Designing a minibinder against a Rhizoctonia solani DRBM domain-containing protein

The target was a DRBM domain-containing protein from Rhizoctonia solani.

Target sequence, possibly one domain of the protein: MARRYTLFVGTRDDYNDYNWLEAIETWAQRSRHKLEWMVDKSEDKYTARISIDGNLVSHVIGTGNNLRSARIKLIQELDRSEPAILTI

Starting binder sequence: SSEAEEKFEAAEEKIRTPSDVEEALREFERFFRENPGVSEEERRKTFQRFWKIYKEIKERERQQ

Backbone model:
Amino acid sequence: MARRYTLFVGTRDDYNDYNWLEAIETWAQRSRHKLEWMVDKSEDKYTARISIDGNLVSHVIGTGNNLRSARIKLIQELDRSEPAILTI
Amino acid sequence: SSEAEEKFEAAEEKIRTPSDVEEALREFERFFRENPGVSEEERRKTFQRFWKIYKEIKERERQQ
Repeated sequence: MARRYTLFVGTRDDYNDYNWLEAIETWAQRSRHKLEWMVDKSEDKYTARISIDGNLVSHVIGTGNNLRSARIKLIQELDRSEPAILTI
Repeated sequence: SSEAEEKFEAAEEKIRTPSDVEEALREFERFFRENPGVSEEERRKTFQRFWKIYKEIKERERQQ
């Protein structure tokens, strides 16, 4: 039986400076999940998607002006998804 | 659905690069939004098929 796992810990002021990449890697390591990234650069922005345990996550995409921001946006969307995507 | 399968085959035939896979995924996201009758299972399977293609392309690039 899977329960929601929330990556973000902190106050609202911490949200934009939170180490989102470390948080999802920590979750994956502790919960024994395998993460694989799918990244793309179009002429005007970066796109990020993620596979969890060999399954490419649909409905969630991150975009940004660079790879880091695209991945962070993706992780933030995962963390707030309904129904929960990150579980324990 | 036969419509989704025909669309997949057409997209697969055009894919050459990793970026082509992302373009195909975006096209299918639009298709699924316009066709809400397509099951969640079919959507998920379609995405997994593109994911496998992406990994195959990346593997071929690594071997070069």

All structures and binding outcomes described here were predicted by computation, and none was measured in an assay.

Carrying L25->V and Q48->N, the binder was predicted to bind better than the starting design. On binder helix 2, L25 had touched target M38, R49 and L56, whereas the smaller valine reached only R49. On helix 3, N48 gave up the glutamine's packing but kept its hydrogen bond to the target L56 backbone and added one to target N55. Binder W51 also spread onto target W37 and G54. The shorter side chains may have let the helices settle more closely. Both were kept, and this variant became the running best.

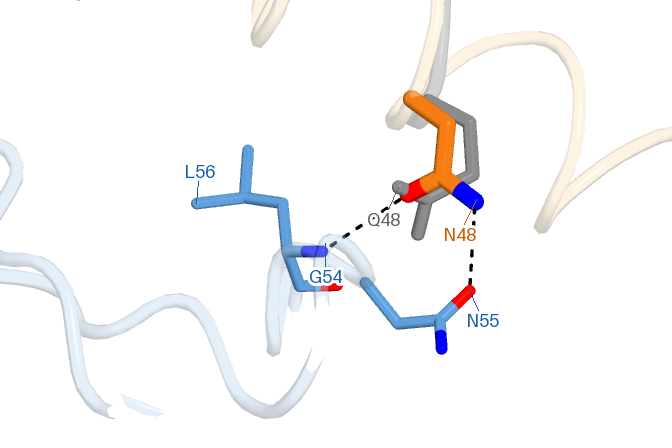
Binder Q48->N near target G54, N55 and L56, with the old side chain gray, the new one orange and target residues blue. Throughout, dashed lines are the polar contacts of just the one model drawn; the text counts only contacts that most of the models share.

With E29->D and F47->Y, predicted binding came out weaker than for the running best. The aspartate on helix 2 kept the salt bridge to target R49 but, being one carbon shorter, no longer rested against target S58. The tyrosine on helix 3 touched target L56 as well as S58, while binder W51 lost target G54. Neither mutation could be blamed alone, and both were dropped.

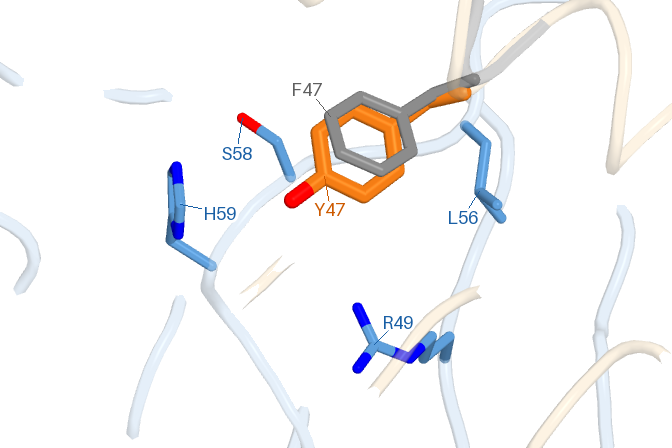
Binder F47->Y with target R49, L56, S58 and H59.

When F47->Y and W51->F were applied, binding was expected to stay about the same. At position 51 on helix 3, phenylalanine still covered target E36, M38, S51 and L56. It lost target W37 and G54 and, lacking the indole NH, the hydrogen bond to target S51. The tyrosine's reach to target L56 and a new salt bridge from binder K55 to target E36 may have compensated. The running best stood.

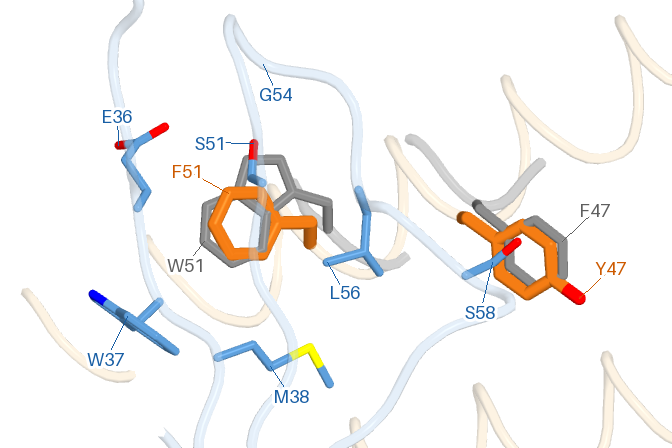
Binder W51->F and F47->Y among target E36, W37, M38, S51, L56 and S58.

Carrying E13->A, E29->D and W51->F, the binder was modelled as binding much like the running best. Position 13, on helix 1, had no lasting contact with the target before or after. D29 lost the salt bridge to target R49 and only grazed target S58. F51 again covered less than tryptophan had, but binder K55 again paired with target E36, and binder V25 reached target M38. Gains and losses seemed to cancel, and nothing was carried forward.

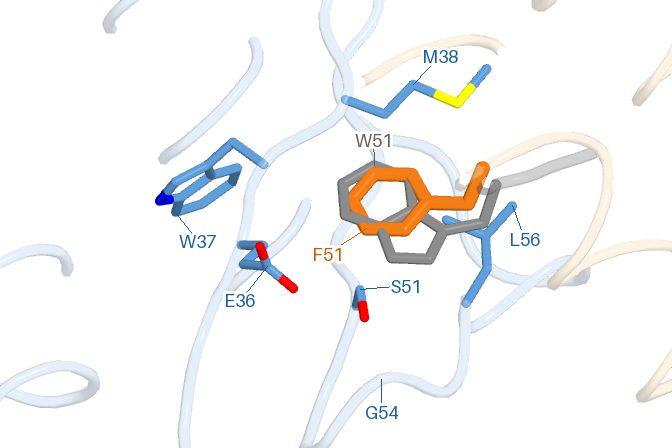
Binder W51->F with target E36, W37, M38, S51, G54 and L56.

With E29->D, R44->Q and F47->Y, computed binding came out about equal to the running best, which stayed in place. D29 and Y47 made the same contacts as when that pair had been tried alone and had done worse, so the comparison isolated R44->Q as helpful in this setting. On helix 3, the arginine had merely brushed target N55, while the glutamine formed a hydrogen bond to the target L56 backbone, a likely source of the recovery.

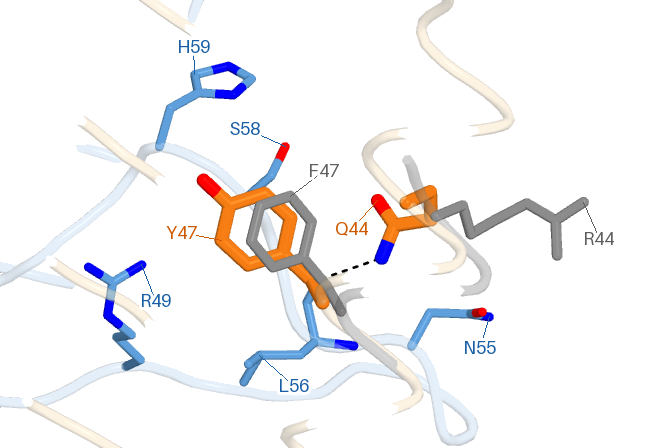
Binder F47->Y and R44->Q near target R49, N55, L56, S58 and H59.

When E22->V and F47->Y were applied, binding was expected to weaken. On helix 2, E22 had lain against target D40 and formed a salt bridge with target R49. Valine stayed by D40 and traded the bridge for nonpolar contact with target M38. Y47 touched only target S58, as phenylalanine had, while binder V21 lost target M38 and binder E29 lost S58. These losses may have outweighed a new salt bridge from binder K55 to target E36, and the variant was set aside.

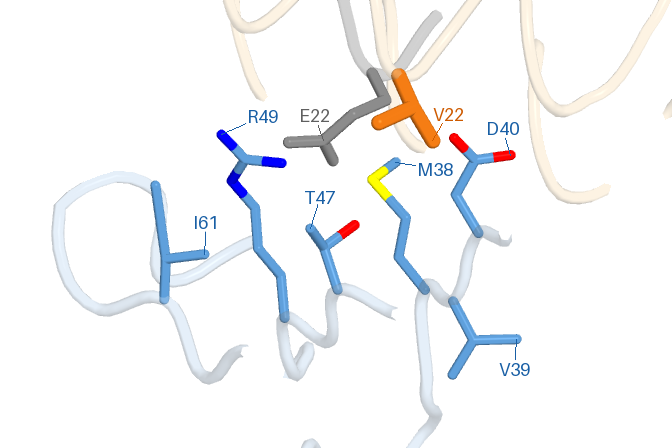
Binder E22->V with target M38, V39, D40, T47 and R49.

Carrying E22->V, R44->Q and W51->F, the binder was predicted to bind better than the running best. V22 lay against target M38 and D40, Q44 bonded to the target L56 backbone, and F51 covered target E36, W37, M38, S51 and L56. Binder V25 gained target M38 and L56, binder E29 now engaged target S58 and H59, and binder R26 no longer sat close to the like charge of target R49. Each mutation had appeared before in a variant that brought no gain, so the benefit probably depended on the combination, perhaps through fuller burial of target M38 and L56. All three entered the new running best.

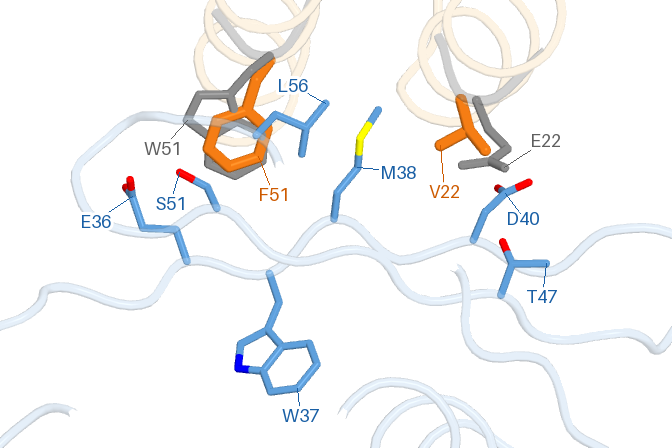
Binder W51->F and E22->V among target E36, W37, M38, D40, S51 and L56.

With V21->I and F47->E, predicted binding came out far weaker than for the running best. Position 21 on helix 2 only skimmed target M38 with either side chain. E47 still touched target L56 and S58, as the phenylalanine had, and even added a hydrogen bond to S58. A plausible cost was stripping water from a carboxylate beside a leucine, which a hydrogen bond may not repay. Neither mutation was kept.

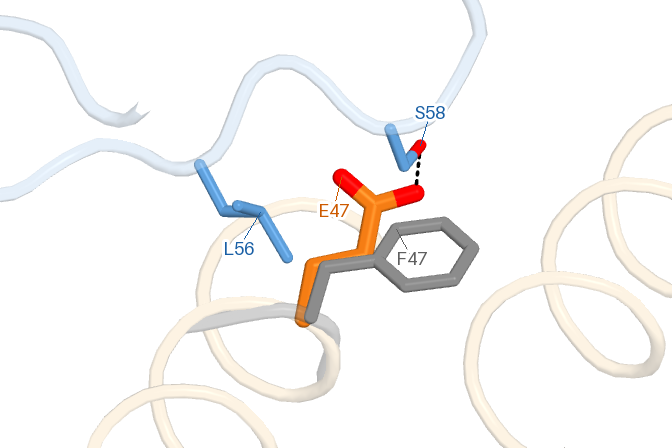
Binder F47->E beside target L56 and S58.

When E29->L, N48->D and Y54->K were applied, binding was expected to weaken sharply. The variant could not be placed reliably on the target, so only the old contacts offered clues. Leucine could not supply E29's hydrogen bonds to target S58 and the H59 backbone. Aspartate lacked the amide donor of N48, which had bonded to target N55 and L56. Lysine removed the helix 3 tyrosine that had rested on target M38 and bonded to the target V39 backbone. Any of these could have mattered, and all were discarded.

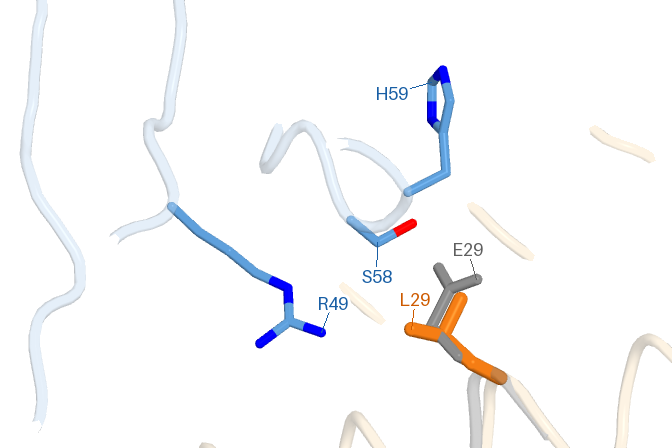
Binder E29->L, laid onto the earlier design's pose, with target R49, S58 and H59.

Carrying V25->Y, R26->E and Q44->L, the binder was predicted to bind far worse than the running best, and no dependable complex emerged. V25 had fitted among target M38, R49 and L56, where tyrosine may have been too bulky. R26, next to it on helix 2, had only grazed target R49, and offering an opposite charge did not rescue the variant. Leucine could not replace Q44's hydrogen bond to the target backbone. The running best was retained.

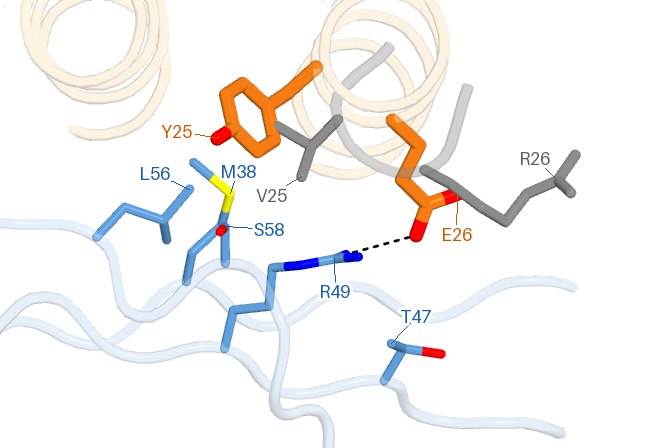
Binder V25->Y and R26->E with target M38, T47, R49, L56 and S58.

With S19->A, V21->I and F47->K, computed binding came out far weaker than for the running best. Alanine removed the helix 2 hydroxyl that had bonded to target D40, and I21 again hardly met target M38. K47, like the glutamate before it, touched target L56 and S58 and bonded to S58. Poor results with both charges suggested that position 47 preferred a nonpolar ring, although both variants also contained V21->I. These mutations were dropped.

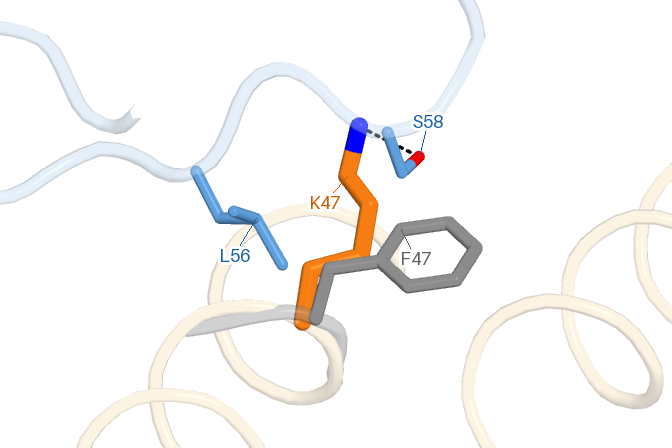
Binder F47->K beside target L56 and S58.

When F47->Q and Y54->L were applied, the hold on the target was expected to weaken greatly, and the binder's placement became uncertain. Both mutations removed aromatic rings from helix 3, one from target L56 and S58 and the other from target M38. Leucine also had no hydroxyl for the target V39 backbone. Losing these broad surfaces probably undermined the interface, and neither change was kept.

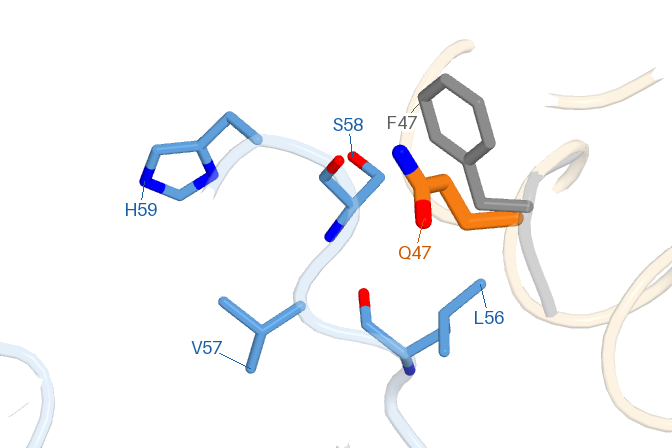
Binder F47->Q, laid onto the earlier design's pose, with target L56, V57, S58 and H59.

Carrying V22->F, F47->Y and Y54->L, the binder was modelled as binding far worse than the running best. F22 reached beyond target M38 and D40 to V39, T47 and R49, but binder V25 lost target M38 and R49, as though the large ring had displaced it. Y47 kept the phenylalanine's contacts. L54 stayed on target M38 without the bond to the V39 backbone. Wider contact at one position did not make a better interface, and the variant was set aside.

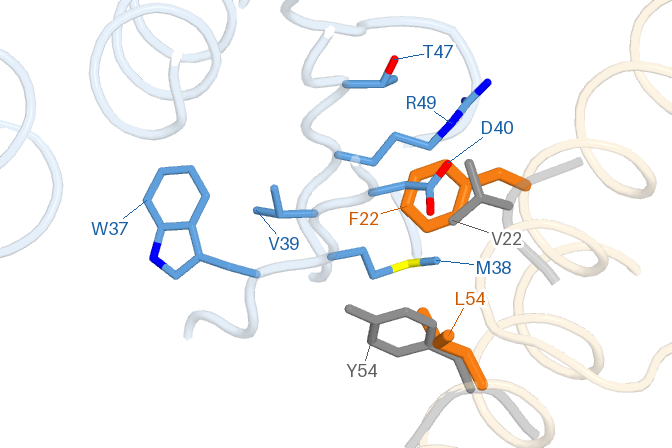
Binder V22->F and Y54->L among target W37, M38, V39, D40, T47 and R49.

With S19->P, E29->D and F51->L, predicted binding came out far weaker than for the running best, with no trustworthy bound arrangement. Proline lacked the serine hydroxyl for target D40, and aspartate may have been too short for target S58 and H59. Leucine offered less surface than F51 to the patch around target M38 and L56. The effects could not be separated, and none of the mutations went forward.

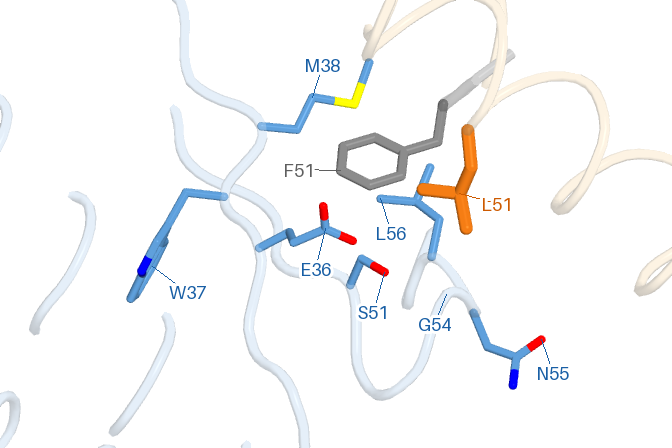
Binder F51->L, laid onto the earlier design's pose, with target E36, W37, M38, S51 and L56.

When Q44->Y and K55->H were applied, binding was expected to fall steeply. Y44 lost the hydrogen bond to the target L56 backbone and found no stable partner. Farther along helix 3, H55 exchanged the lysine's salt bridge with target E36 for a hydrogen bond to the target W37 backbone, and binder F51 lost its contact with W37. Binder E29 regained a salt bridge to target R49, apparently too little compensation. The running best stood.

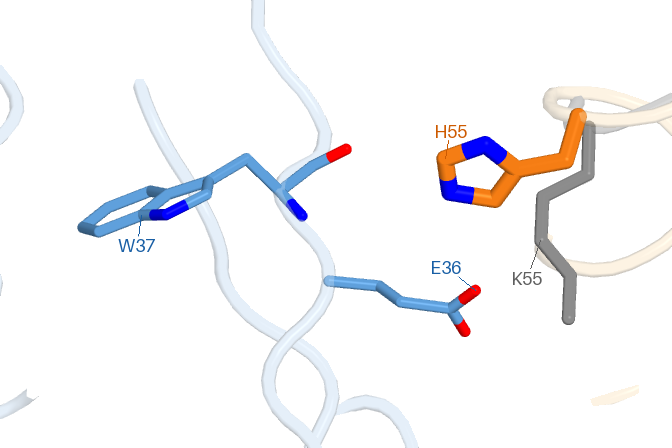
Binder K55->H beside target E36 and W37.

Carrying V22->A, V25->L and F51->M, the binder was predicted to bind far worse than the running best and had no reliable position on the target. All three original side chains had touched target M38. Shrinking one, enlarging another and replacing a flat ring with a flexible chain may have spoiled their joint fit around it. The variant was discarded.

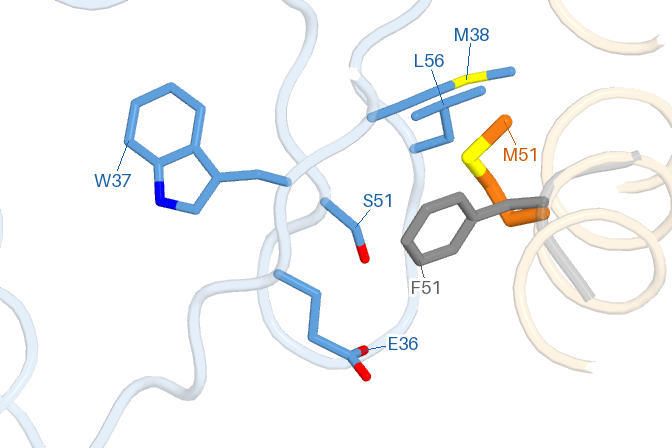
Binder F51->M, laid onto the earlier design's pose, with target E36, W37, M38, S51 and L56.

With F51->H and Y54->K, computed binding came out far weaker than for the running best, and the complex was too uncertain for new contacts to be read. F51 and Y54, about a helical turn apart, had both covered target M38. A polar imidazole and a charged lysine were probably poor partners for that methionine, and neither was adopted.

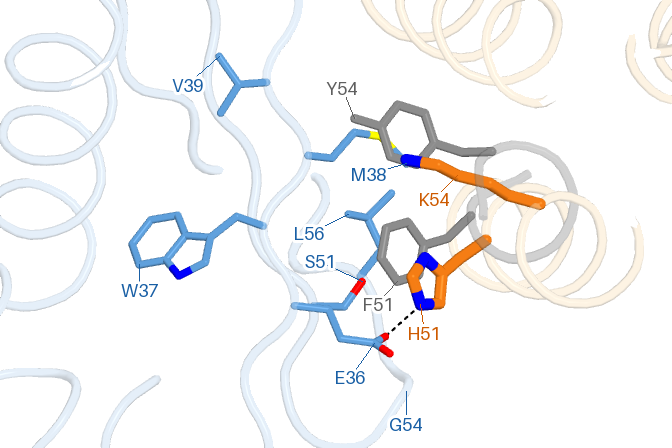
Binder F51->H and Y54->K among target E36, W37, M38, V39, S51 and L56.

When Q44->L and F51->W were applied, binding was expected to weaken. L44 lost the bond to the target L56 backbone and made no lasting contact. W51 covered the same target residues as phenylalanine, without recovering its earlier hydrogen bond to target S51. Binder V25 lost target M38 and binder F47 lost target L56, suggesting a looser fit. Both mutations were dropped.

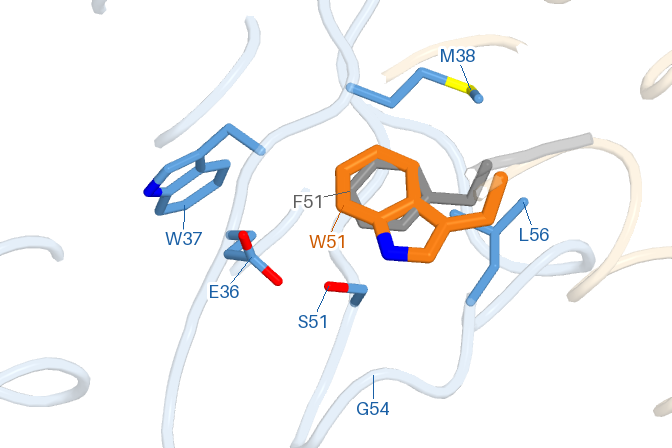
Binder F51->W with target E36, W37, M38, S51, G54 and L56.

The best design overall carried E22->V, L25->V, R44->Q, Q48->N and W51->F, and was predicted to bind far better than the start, with a confidently modelled interface.

Final binder sequence: SSEAEEKFEAAEEKIRTPSDVVEAVREFERFFRENPGVSEEERQKTFNRFFKIYKEIKERERQQ

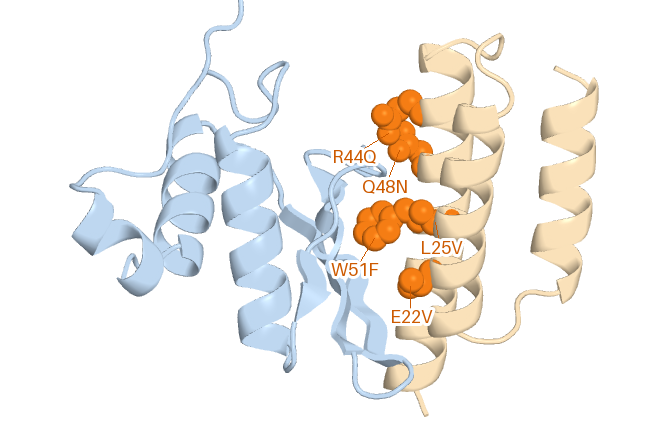
The whole final complex, with the target pale blue, the binder pale orange and side chains that differ from the start as orange spheres.

The predictions favored a binder that covered target M38, on a strand, and target L56, in a loop, with closely fitted nonpolar side chains. Binder helix 2 did best with compact valines at 22 and 25, and helix 3 with the aromatic rings of F47, F51 and Y54. Tryptophan was also workable at 51.

Around that core, the predictions favored polar groups of suitable reach. Binder Q44 and N48 offered amides to the target L56 backbone, with N48 also bonding to target N55. Binder S19 bonded to target D40, binder E29 to target S58 and the H59 backbone, and binder Y54 to the target V39 backbone, while binder K55 paired with target E36.

Because mutations came in groups, most individual preferences remained inferences. With that caution, the predictions argued against charged or amide side chains at binder position 47, leucine, methionine or histidine at 51, loss of the tyrosine at 54, bulky rings at 22 or 25, and replacements at 44 that gave up the hydrogen bond to the target backbone.